One aspartate stands out at this site: it sits in a loop of the target with an alanine on either side, a lone charge among small, nonpolar neighbors. The target is an antibiotic biosynthesis monooxygenase from Alphaproteobacteria, and the sequence may be only one domain of it. The binder is a nanobody, and both chains are numbered sequentially from their first residue.

Target: MVFEIARLTIDPPRAAEFEAAVAQAESLFRADAGCTGFALQRVEEEAGGYQLVVGWTSIAAHNDVFRATQNFQDWRALAGPFFTEPPQVIHTSTVIGTVSIA

Starting binder: QVQLVESGGGLVQAGGSLRLSCAASGRTDSIYAMGWFRQAPGKERDIVAAIYSRGGDTYYADSVKGRFTISRDNAKNTVYLQMNSLKPEDTAVYYCNAKVYDSSTRTFYSSWGQGTQVTVSS

Backbone model:
Amino acid sequence: MVFEIARLTIDPPRAAEFEAAVAQAESLFRADAGCTGFALQRVEEEAGGYQLVVGWTSIAAHNDVFRATQNFQDWRALAGPFFTEPPQVIHTSTVIGTVSIA
Amino acid sequence: QVQLVESGGGLVQAGGSLRLSCAASGRTDSIYAMGWFRQAPGKERDIVAAIYSRGGDTYYADSVKGRFTISRDNAKNTVYLQMNSLKPEDTAVYYCNAKVYDSSTRTFYSSWGQGTQVTVSS
Repeated sequence: MVFEIARLTIDPPRAAEFEAAVAQAESLFRADAGCTGFALQRVEEEAGGYQLVVGWTSIAAHNDVFRATQNFQDWRALAGPFFTEPPQVIHTSTVIGTVSIA
Repeated sequence: QVQLVESGGGLVQAGGSLRLSCAASGRTDSIYAMGWFRQAPGKERDIVAAIYSRGGDTYYADSVKGRFTISRDNAKNTVYLQMNSLKPEDTAVYYCNAKVYDSSTRTFYSSWGQGTQVTVSS
């Protein structure tokens, strides 16, 4: 199991509208065979900064399968218009401790 | 609820073929996606292939593209994984998964099969 960590940047006055769009998109992720959890976090130090955290069974579940689906395209249509720069994406594994975003 | 039962695993020589089956029962009309996952010793469970109920679209991990085919027989509520050109690195326990929508709670959950062993000898 891995986490997708996506750093997202939006125009701060549009924060409420963006958060509503992400809430609408949540089911697109959770319906996917490889998705194990979903969360949107606001970056407290940066107005308009967000971190999308998605649980995946593997990097391939995200990159090879989900990103090829219509659900991914629907996510881009809902959230993409808010981005002021391209998302920066990494994947992490938990090596010490426990993390849950169910 | 949805229950899944895998079958079709076994021992096969490299270059050979196997077909896995996953029979679904229960509230099968609530399934949004089914997939095959595999877990080799000391590794985490990894996606192999997925098939979506809407449109019947299929997707594959890069490591199996061109060798494996996922398919569905709706009359039997069964999903198959045809595995061709098998390699020793395909050795794993293969699990069937279903993503199921529960309309009463408006949430998704996963149902997993028990797993079936595939061993590819060189």

The aspartate is target D32. Around it lie target R30, A31, A33 and C35, and beyond them a helical patch with A61, V65 and A68. In the starting model, the binder's Y52 (CDR2) hydrogen-bonds to target D32, while K99 (CDR3) lies along target A31, D32 and A33 and hydrogen-bonds to the backbone of C35. F108 (CDR3) rests on target R30 and A31, Y32 (CDR1) on A31, and Y59 (CDR2) on V65, A68 and T69. The framework contributes too: F37 and I47 cover nonpolar surface, E44 reaches the backbone of M1, D46 bonds to S58, and D62 bonds through its own backbone to D64, despite the like charges.

Everything here, poses and rankings alike, is a structure model's opinion of the interface and not a bench measurement; whether any of these designs binds is unknown. Each mutant is built on the template, meaning the best design so far.

Mutant 1 is A33W + N97W. Its predicted affinity flag is down, by a large margin, and the template stays. The binder's A33 (CDR1) only grazes target A31 and A33, and N97 (CDR3) only brushes target A33. With tryptophan at both positions, the model finds no placement it trusts. Two bulky rings may be too much for a close-fitting spot, though the pair can't be split.

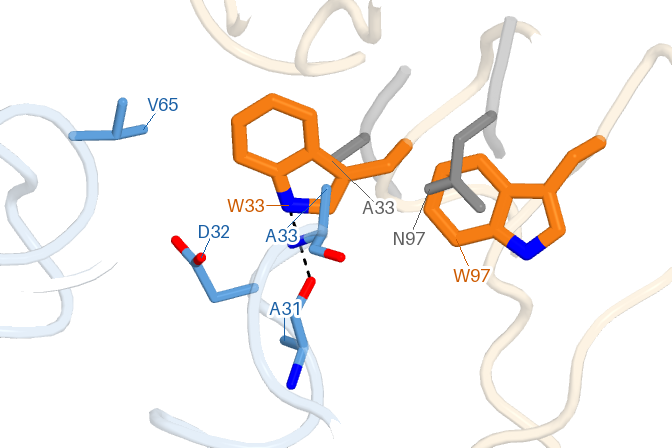
Mutations A33W and N97W, old side chains gray and new ones orange, with target A31, D32, A33 and V65 in blue. The close-ups each come from a single predicted structure, whose polar contacts are dashed; a bond that most other predictions lack is treated as absent in the text.

Mutant 2 is A50W + K99R. As long as this pair is included, the binder is predicted to underperform the template badly, so the template is kept. A50 (CDR2) lightly touches target A33 and V65; K99 holds the D32 loop and the backbone of C35. Neither new side chain gets a dependable position. Arginine keeps the positive charge but is larger than lysine, and tryptophan is far larger than alanine, so size is a plausible problem at either place.

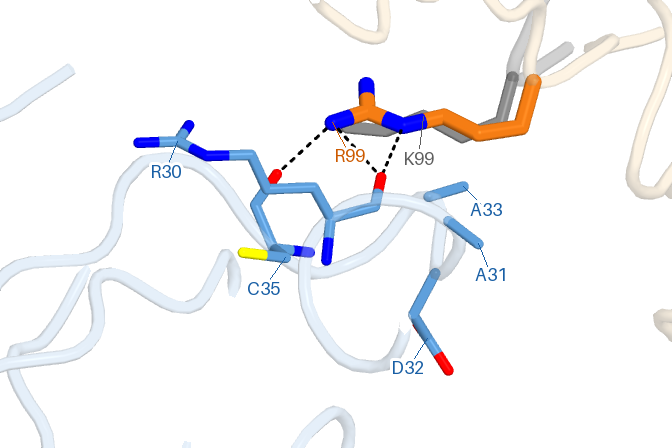
Mutation K99R, with target R30, A31, D32, A33 and C35.

Mutant 3 is Y59L + K99N. The computed annotation reads probably a worse binder, and much worse; the template is unchanged. Y59 covers target V65, A68 and T69 in the template, and K99 spans the loop at D32. Leucine gives up an aromatic ring and asparagine gives up a positive charge. Either loss could matter, and with no settled pose the model doesn't say which does.

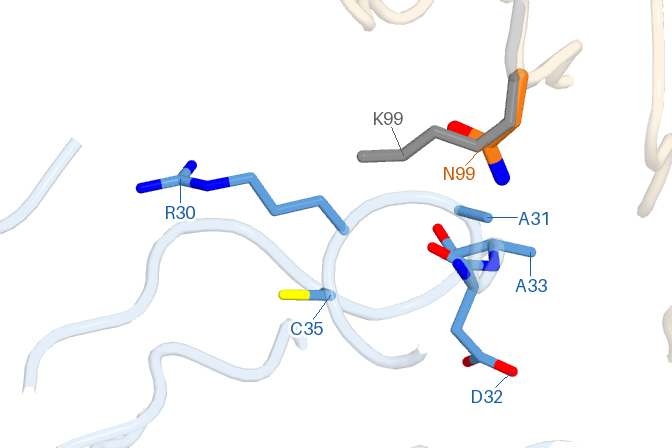
Mutation K99N laid onto the earlier design's pose, with target R30, A31, D32, A33 and C35.

Mutant 4 is Y52D + F108L. The predicted affinity flag is down, again by a lot, and the mutations are dropped. Y52 bonds to target D32 and also lies against D32 and T69, while F108 covers target R30 and A31. Aspartate at 52 would bring a negative charge toward the negative D32, which probably repels it. F108L removes an aromatic ring at the same time, so the blame stays shared.

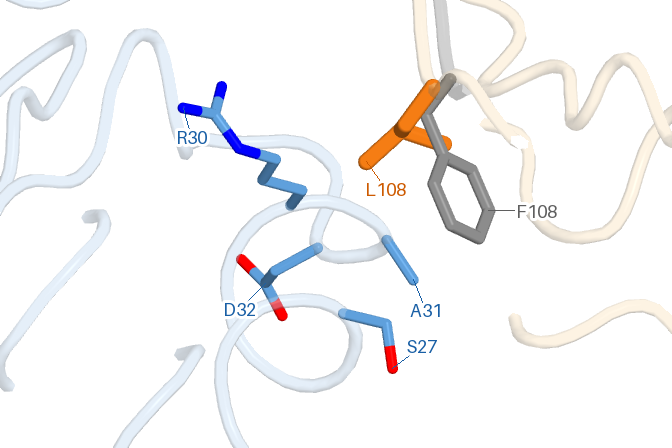
Mutation F108L laid onto the earlier design's pose, with target S27, R30, A31 and D32.

Mutant 5 is N97D + F108L. As long as both are included, the binder is expected to fall far behind the template, which carries on unchanged. N97 has only a glancing contact with target A33, and F108 sits on R30 and A31. The modelled complex loses its definite pose. A charge facing an alanine gains little, and leucine is again smaller than phenylalanine and not aromatic; F108L now appears in two failing pairs, which is suspicious but not proof.

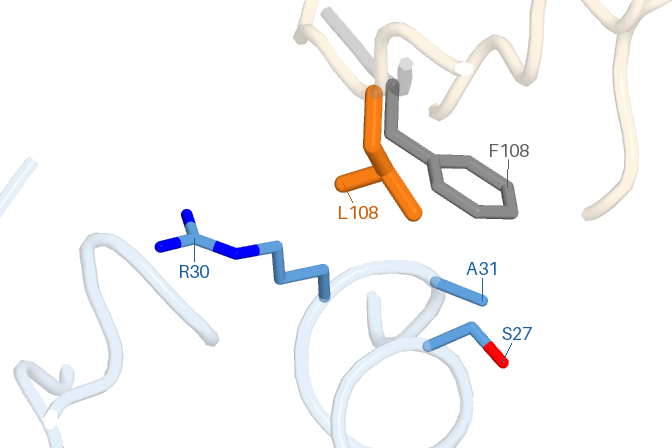
Mutation F108L laid onto the earlier design's pose, with target S27, R30 and A31.

Mutant 6 is Y59L + F108V. It is annotated, by prediction, as probably a worse binder, with a large gap to the template, which stays in place. Two aromatic side chains go at once: Y59 from target V65, A68 and T69, and F108 from target R30 and A31. Both replacements are nonpolar, so greasiness alone doesn't seem to be enough. Less aromatic surface is the likely common thread, though neither mutation is tested alone.

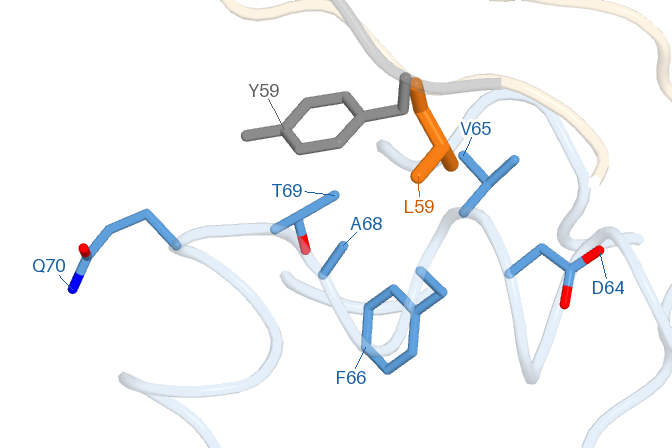
Mutation Y59L laid onto the earlier design's pose, with target D64, V65, F66, A68, T69 and Q70.

Mutant 7 is Y32I + F108W. The predicted affinity flag is down, far down, and the template holds. Y32 leans on target A31 and F108 on target R30 and A31. Tryptophan keeps an aromatic ring at 108 but a bigger one, and isoleucine removes the ring at 32. The model commits to no pose, so the contacts can't say whether the larger ring, the missing one or both cause the trouble.

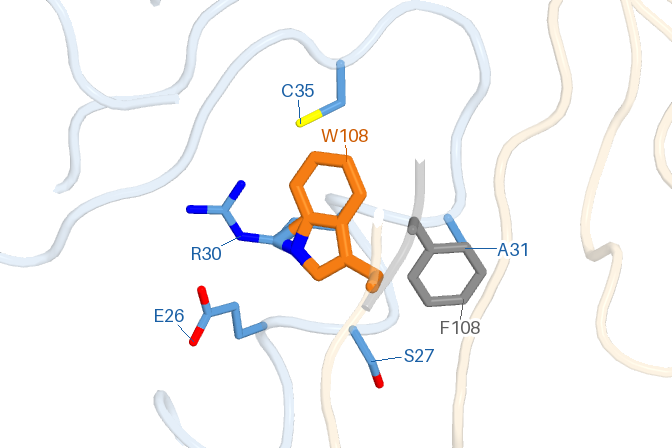
Mutation F108W, with target E26, S27, R30, A31 and C35.

Mutant 8 is Y32E + F108Y. As long as this pair is included, the binder is predicted to outbind the template, and it becomes the new template. E32 still rests on target A31, as Y32 did. Y108 keeps F108's contacts with target R30 and A31 and adds S27. Tyrosine preserves the ring and brings a hydroxyl, which plausibly suits a patch containing serine and arginine. Glutamate may help as well; the two arrive together, so neither earns the credit alone.

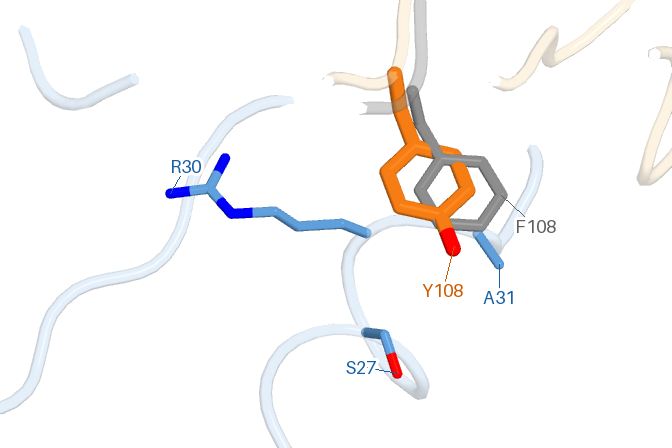
Mutation F108Y, with target S27, R30 and A31.

Mutant 9 is N97H, a single mutation. The computed annotation is probably a better binder, and H97 joins the template. N97 merely skims target A33, whereas H97 lies firmly against it. Histidine offers a flat ring where asparagine has a short polar group, and the extra contact surface is a reasonable explanation. Here the gain belongs to one mutation, on top of E32 and Y108.

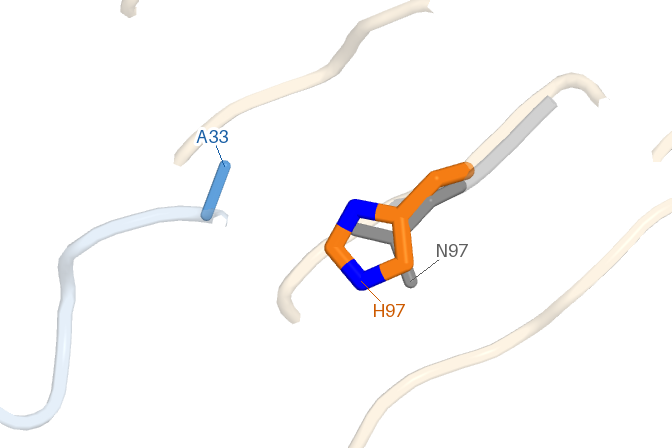
Mutation N97H, with target A33.

Mutant 10 is E32N + S53L. The predicted affinity flag is down, plainly but not drastically, and the template is retained. In this template E32 has only a light touch on target A31; N32 gains a hydrogen bond to that residue's backbone. S53 (CDR2) has no steady target contact, and neither does L53. Elsewhere, K99 loses its contact with target A33. That loss may contribute, but the new bond points the other way, and the contacts don't settle the matter.

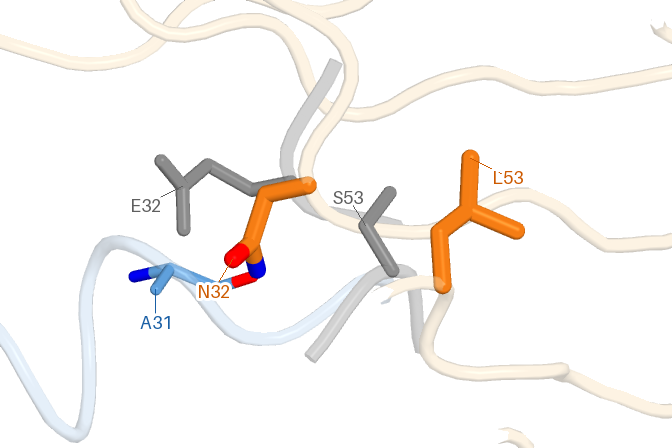
Mutations E32N and S53L, with target A31.

Mutant 11 is E32N + A50D. As long as both are included, the binder is predicted to underperform the template by a wide margin, and neither is carried forward. E32 grazes target A31, and A50 sits lightly near target A33 and V65. This time the model gives no reliable pose at all. Aspartate would set a charge beside two nonpolar residues, a likely penalty, but E32N is present too and the pair leaves the question open.

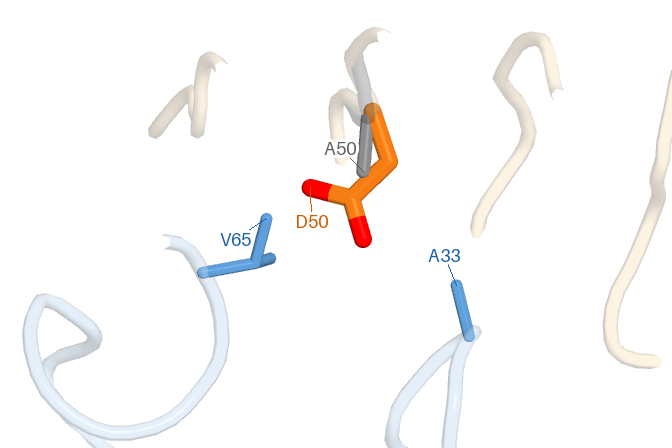
Mutation A50D laid onto the earlier design's pose, with target A33 and V65.

Mutant 12 is A33P, alone. It is annotated as probably a worse binder in the prediction, by a plain margin, so alanine stays at 33. The binder's A33 hardly reaches target A31 and A33, while P33 makes a fuller contact with target A33. More contact therefore doesn't bring a better ranking. Proline stiffens the backbone, which may disturb CDR1, but the contacts themselves don't explain the drop.

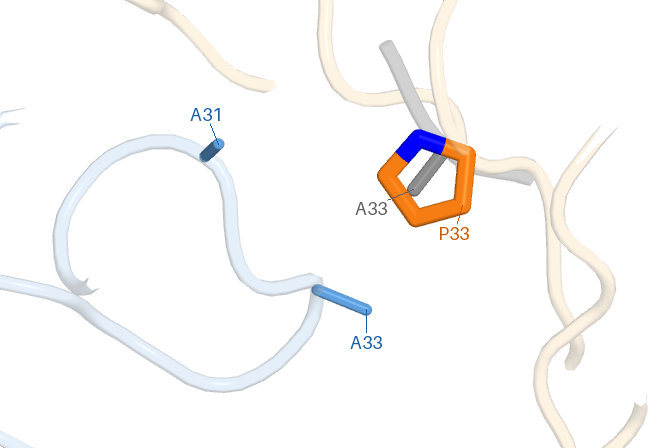
Mutation A33P, with target A31 and A33.

Mutant 13 is A33E + Y52M. The predicted affinity flag is down, with a large drop, and the template stands. The binder's A33 is close to target A31 and A33; Y52 bonds to target D32 and covers D32 and T69. Glutamate brings a negative charge into the neighborhood of D32, and methionine can't replace the tyrosine hydroxyl's hydrogen bond. Both changes look unfavorable on chemistry, yet the model offers no firm pose to apportion the loss.

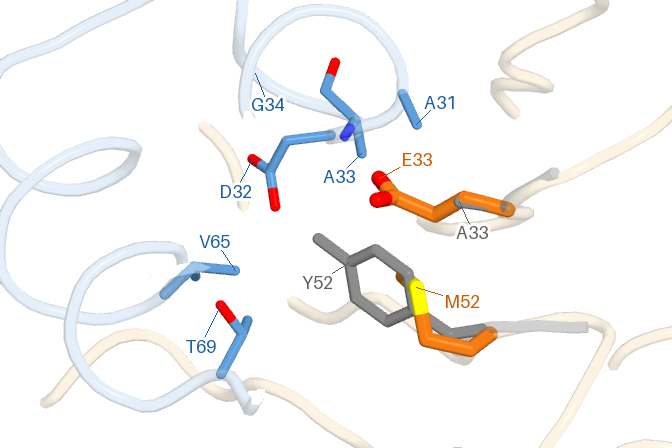
Mutations Y52M and A33E laid onto the earlier design's pose, with target A31, D32, A33, G34, V65 and T69.

Mutant 14 is G55S, a single mutation in CDR2. As long as it is included, the binder is predicted to track the template closely, and the template keeps its glycine. Neither G55 nor S55 has a steady contact with the target. A small polar side chain that meets nothing has little to gain or lose, which fits the flat result.

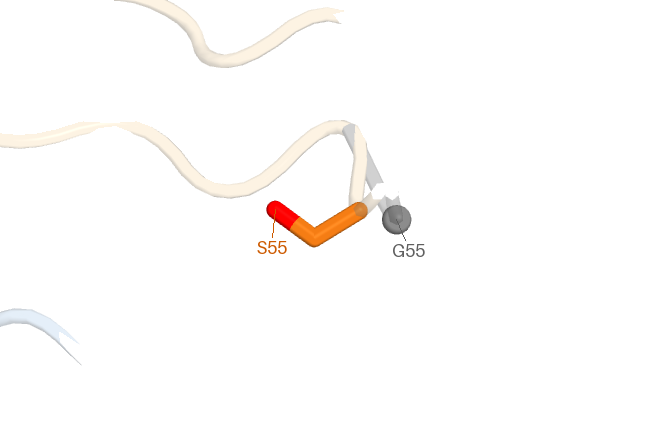
Mutation G55S, with no target residue close enough to be drawn.

Mutant 15 is K99R + Y108F. The computed annotation is probably a worse binder, by a large margin, and both mutations are discarded. In this template K99 bonds to the backbone of target D32 and C35 and lies along A31, D32 and A33; Y108 covers R30 and A31. The starting design already has F108 and a settled pose, so K99R is the stronger suspect. That is an inference, since arginine at 99 is never tried alone.

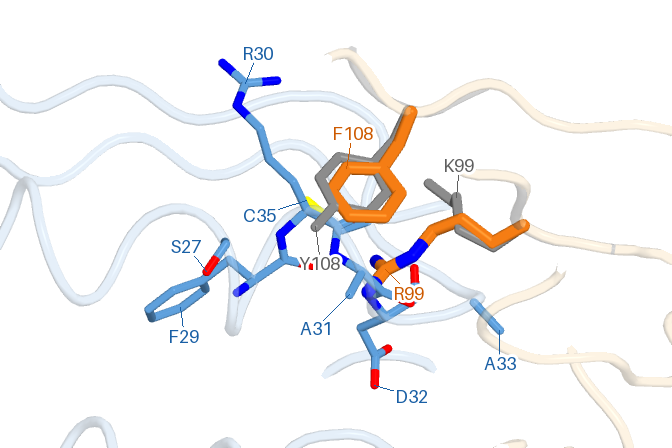
Mutations K99R and Y108F laid onto the earlier design's pose, with target S27, F29, R30, A31, D32, A33 and C35.

Mutant 16 is A50D, now by itself. The predicted affinity flag is down, and far down, so A50 remains. With no partner mutation, the aspartate alone is enough to cost the model its confident pose. The alanine it replaces sits lightly by target A33 and V65, both nonpolar. A charge there probably pays a price for leaving water and finds no partner in return.

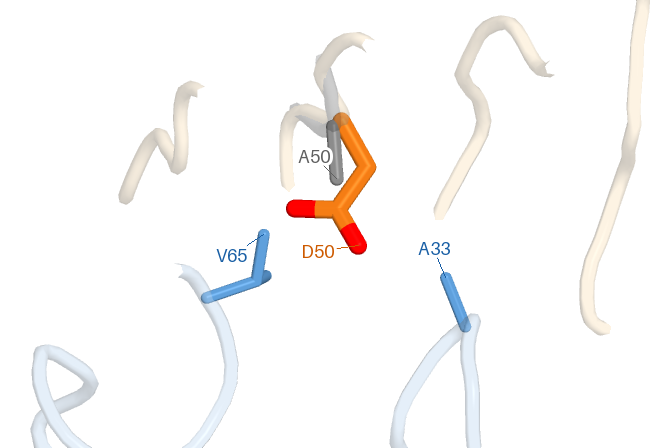
Mutation A50D laid onto the earlier design's pose, with target A33 and V65.

Mutant 17 is H97Q + Y108R. As long as this pair is included, the binder is predicted to do far worse than the template, which is kept. H97 rests on target A33, and Y108 on target R30 and A31. Both rings disappear, and arginine at 108 places a positive charge near the positive R30, where repulsion is likely. Glutamine may add to the damage; the pair doesn't separate them.

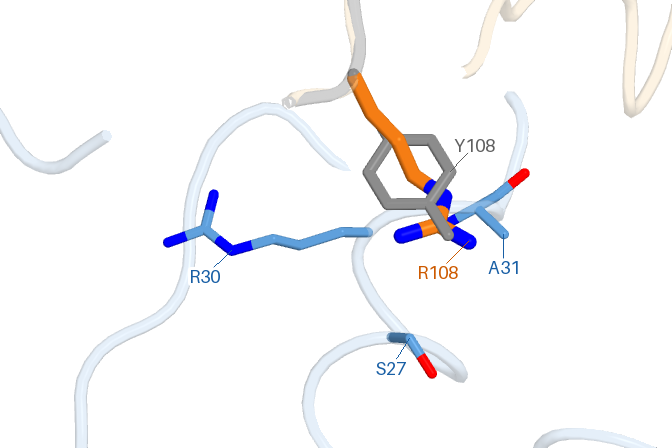
Mutation Y108R laid onto the earlier design's pose, with target S27, R30 and A31.

Mutant 18 is A33T + S53L. It is annotated as probably a better binder by the model, and both mutations enter the template. T33 hydrogen-bonds to the backbone of target A31, where the binder's A33 had only a faint contact. L53, like S53, meets nothing steadily. K99 gives up its contacts with target D32 and A33, yet the ranking still rises, so that loss isn't decisive here. The small polar threonine is the likelier source of the gain, though S53L comes along with it.

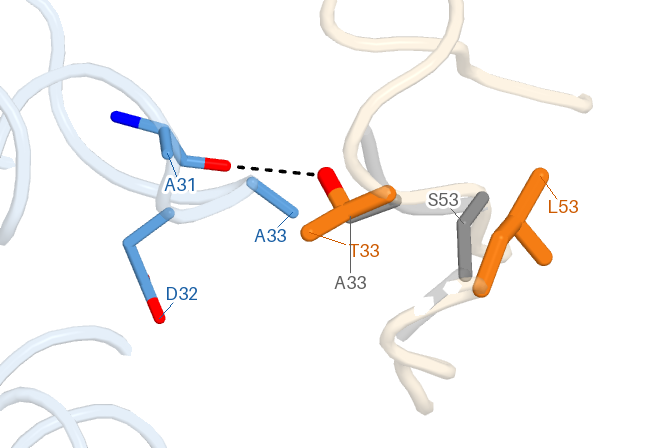
Mutations A33T and S53L, with target A31, D32 and A33.

Mutant 19 is T33H, alone. The predicted affinity flag is down, by a large margin, and T33 stays. Threonine's bond to the backbone of target A31 has no dependable replacement, because the model no longer settles on a pose. Histidine is polar too, but much bulkier, so size is the probable obstacle at this position.

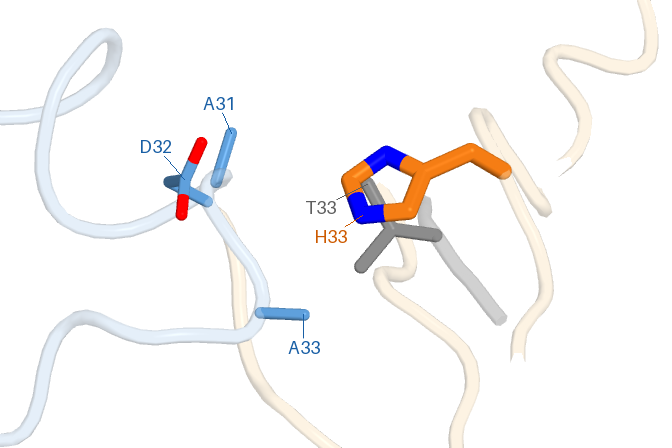
Mutation T33H, with target A31, D32 and A33.

The best design overall is therefore the template from mutant 18, carrying Y32E, A33T, S53L, N97H and F108Y, and it is predicted to be far better than the start.

Final binder: QVQLVESGGGLVQAGGSLRLSCAASGRTDSIETMGWFRQAPGKERDIVAAIYLRGGDTYYADSVKGRFTISRDNAKNTVYLQMNSLKPEDTAVYYCHAKVYDSSTRTYYSSWGQGTQVTVSS

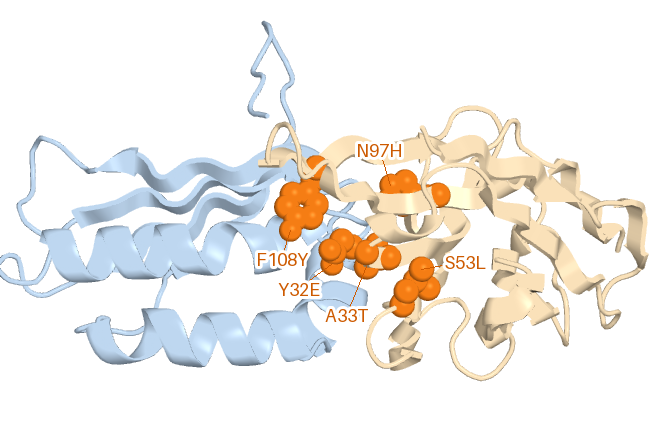
The whole final complex, target pale blue and binder pale orange, with the side chains that differ from the start as orange spheres.

What the predictions favor is a close fit around the D32 loop. Position 108 wants an aromatic ring of moderate size over target R30 and A31: tyrosine is in the best design, phenylalanine serves the start, and leucine, valine, tryptophan and arginine all appear in failing pairs. Position 97 favors histidine against target A33, the clearest single gain. Position 33 favors something small: threonine, bonded to the backbone of target A31, does best, while proline and histidine each lose alone, and tryptophan and glutamate lose in company.

K99 looks worth keeping, since its side chain holds the backbone of the target loop, and both arginine and asparagine there sit in failing pairs. Y52 and Y59 also look like tyrosines to preserve, one for target D32 and T69, the other for V65, A68 and T69, though their replacements are never isolated. At 32, glutamate is in the winning design, but its own share is uncertain. The framework contacts from F37, E44, D46, I47 and D62 persist throughout and are untested.

The thing to avoid most clearly is a charge at 50, where aspartate fails even alone beside target A33 and V65. Large side chains at 33 look risky too, as does negative charge brought toward target D32. Positions 53 and 55 make no steady contact, and the predictions offer little reason to spend effort there.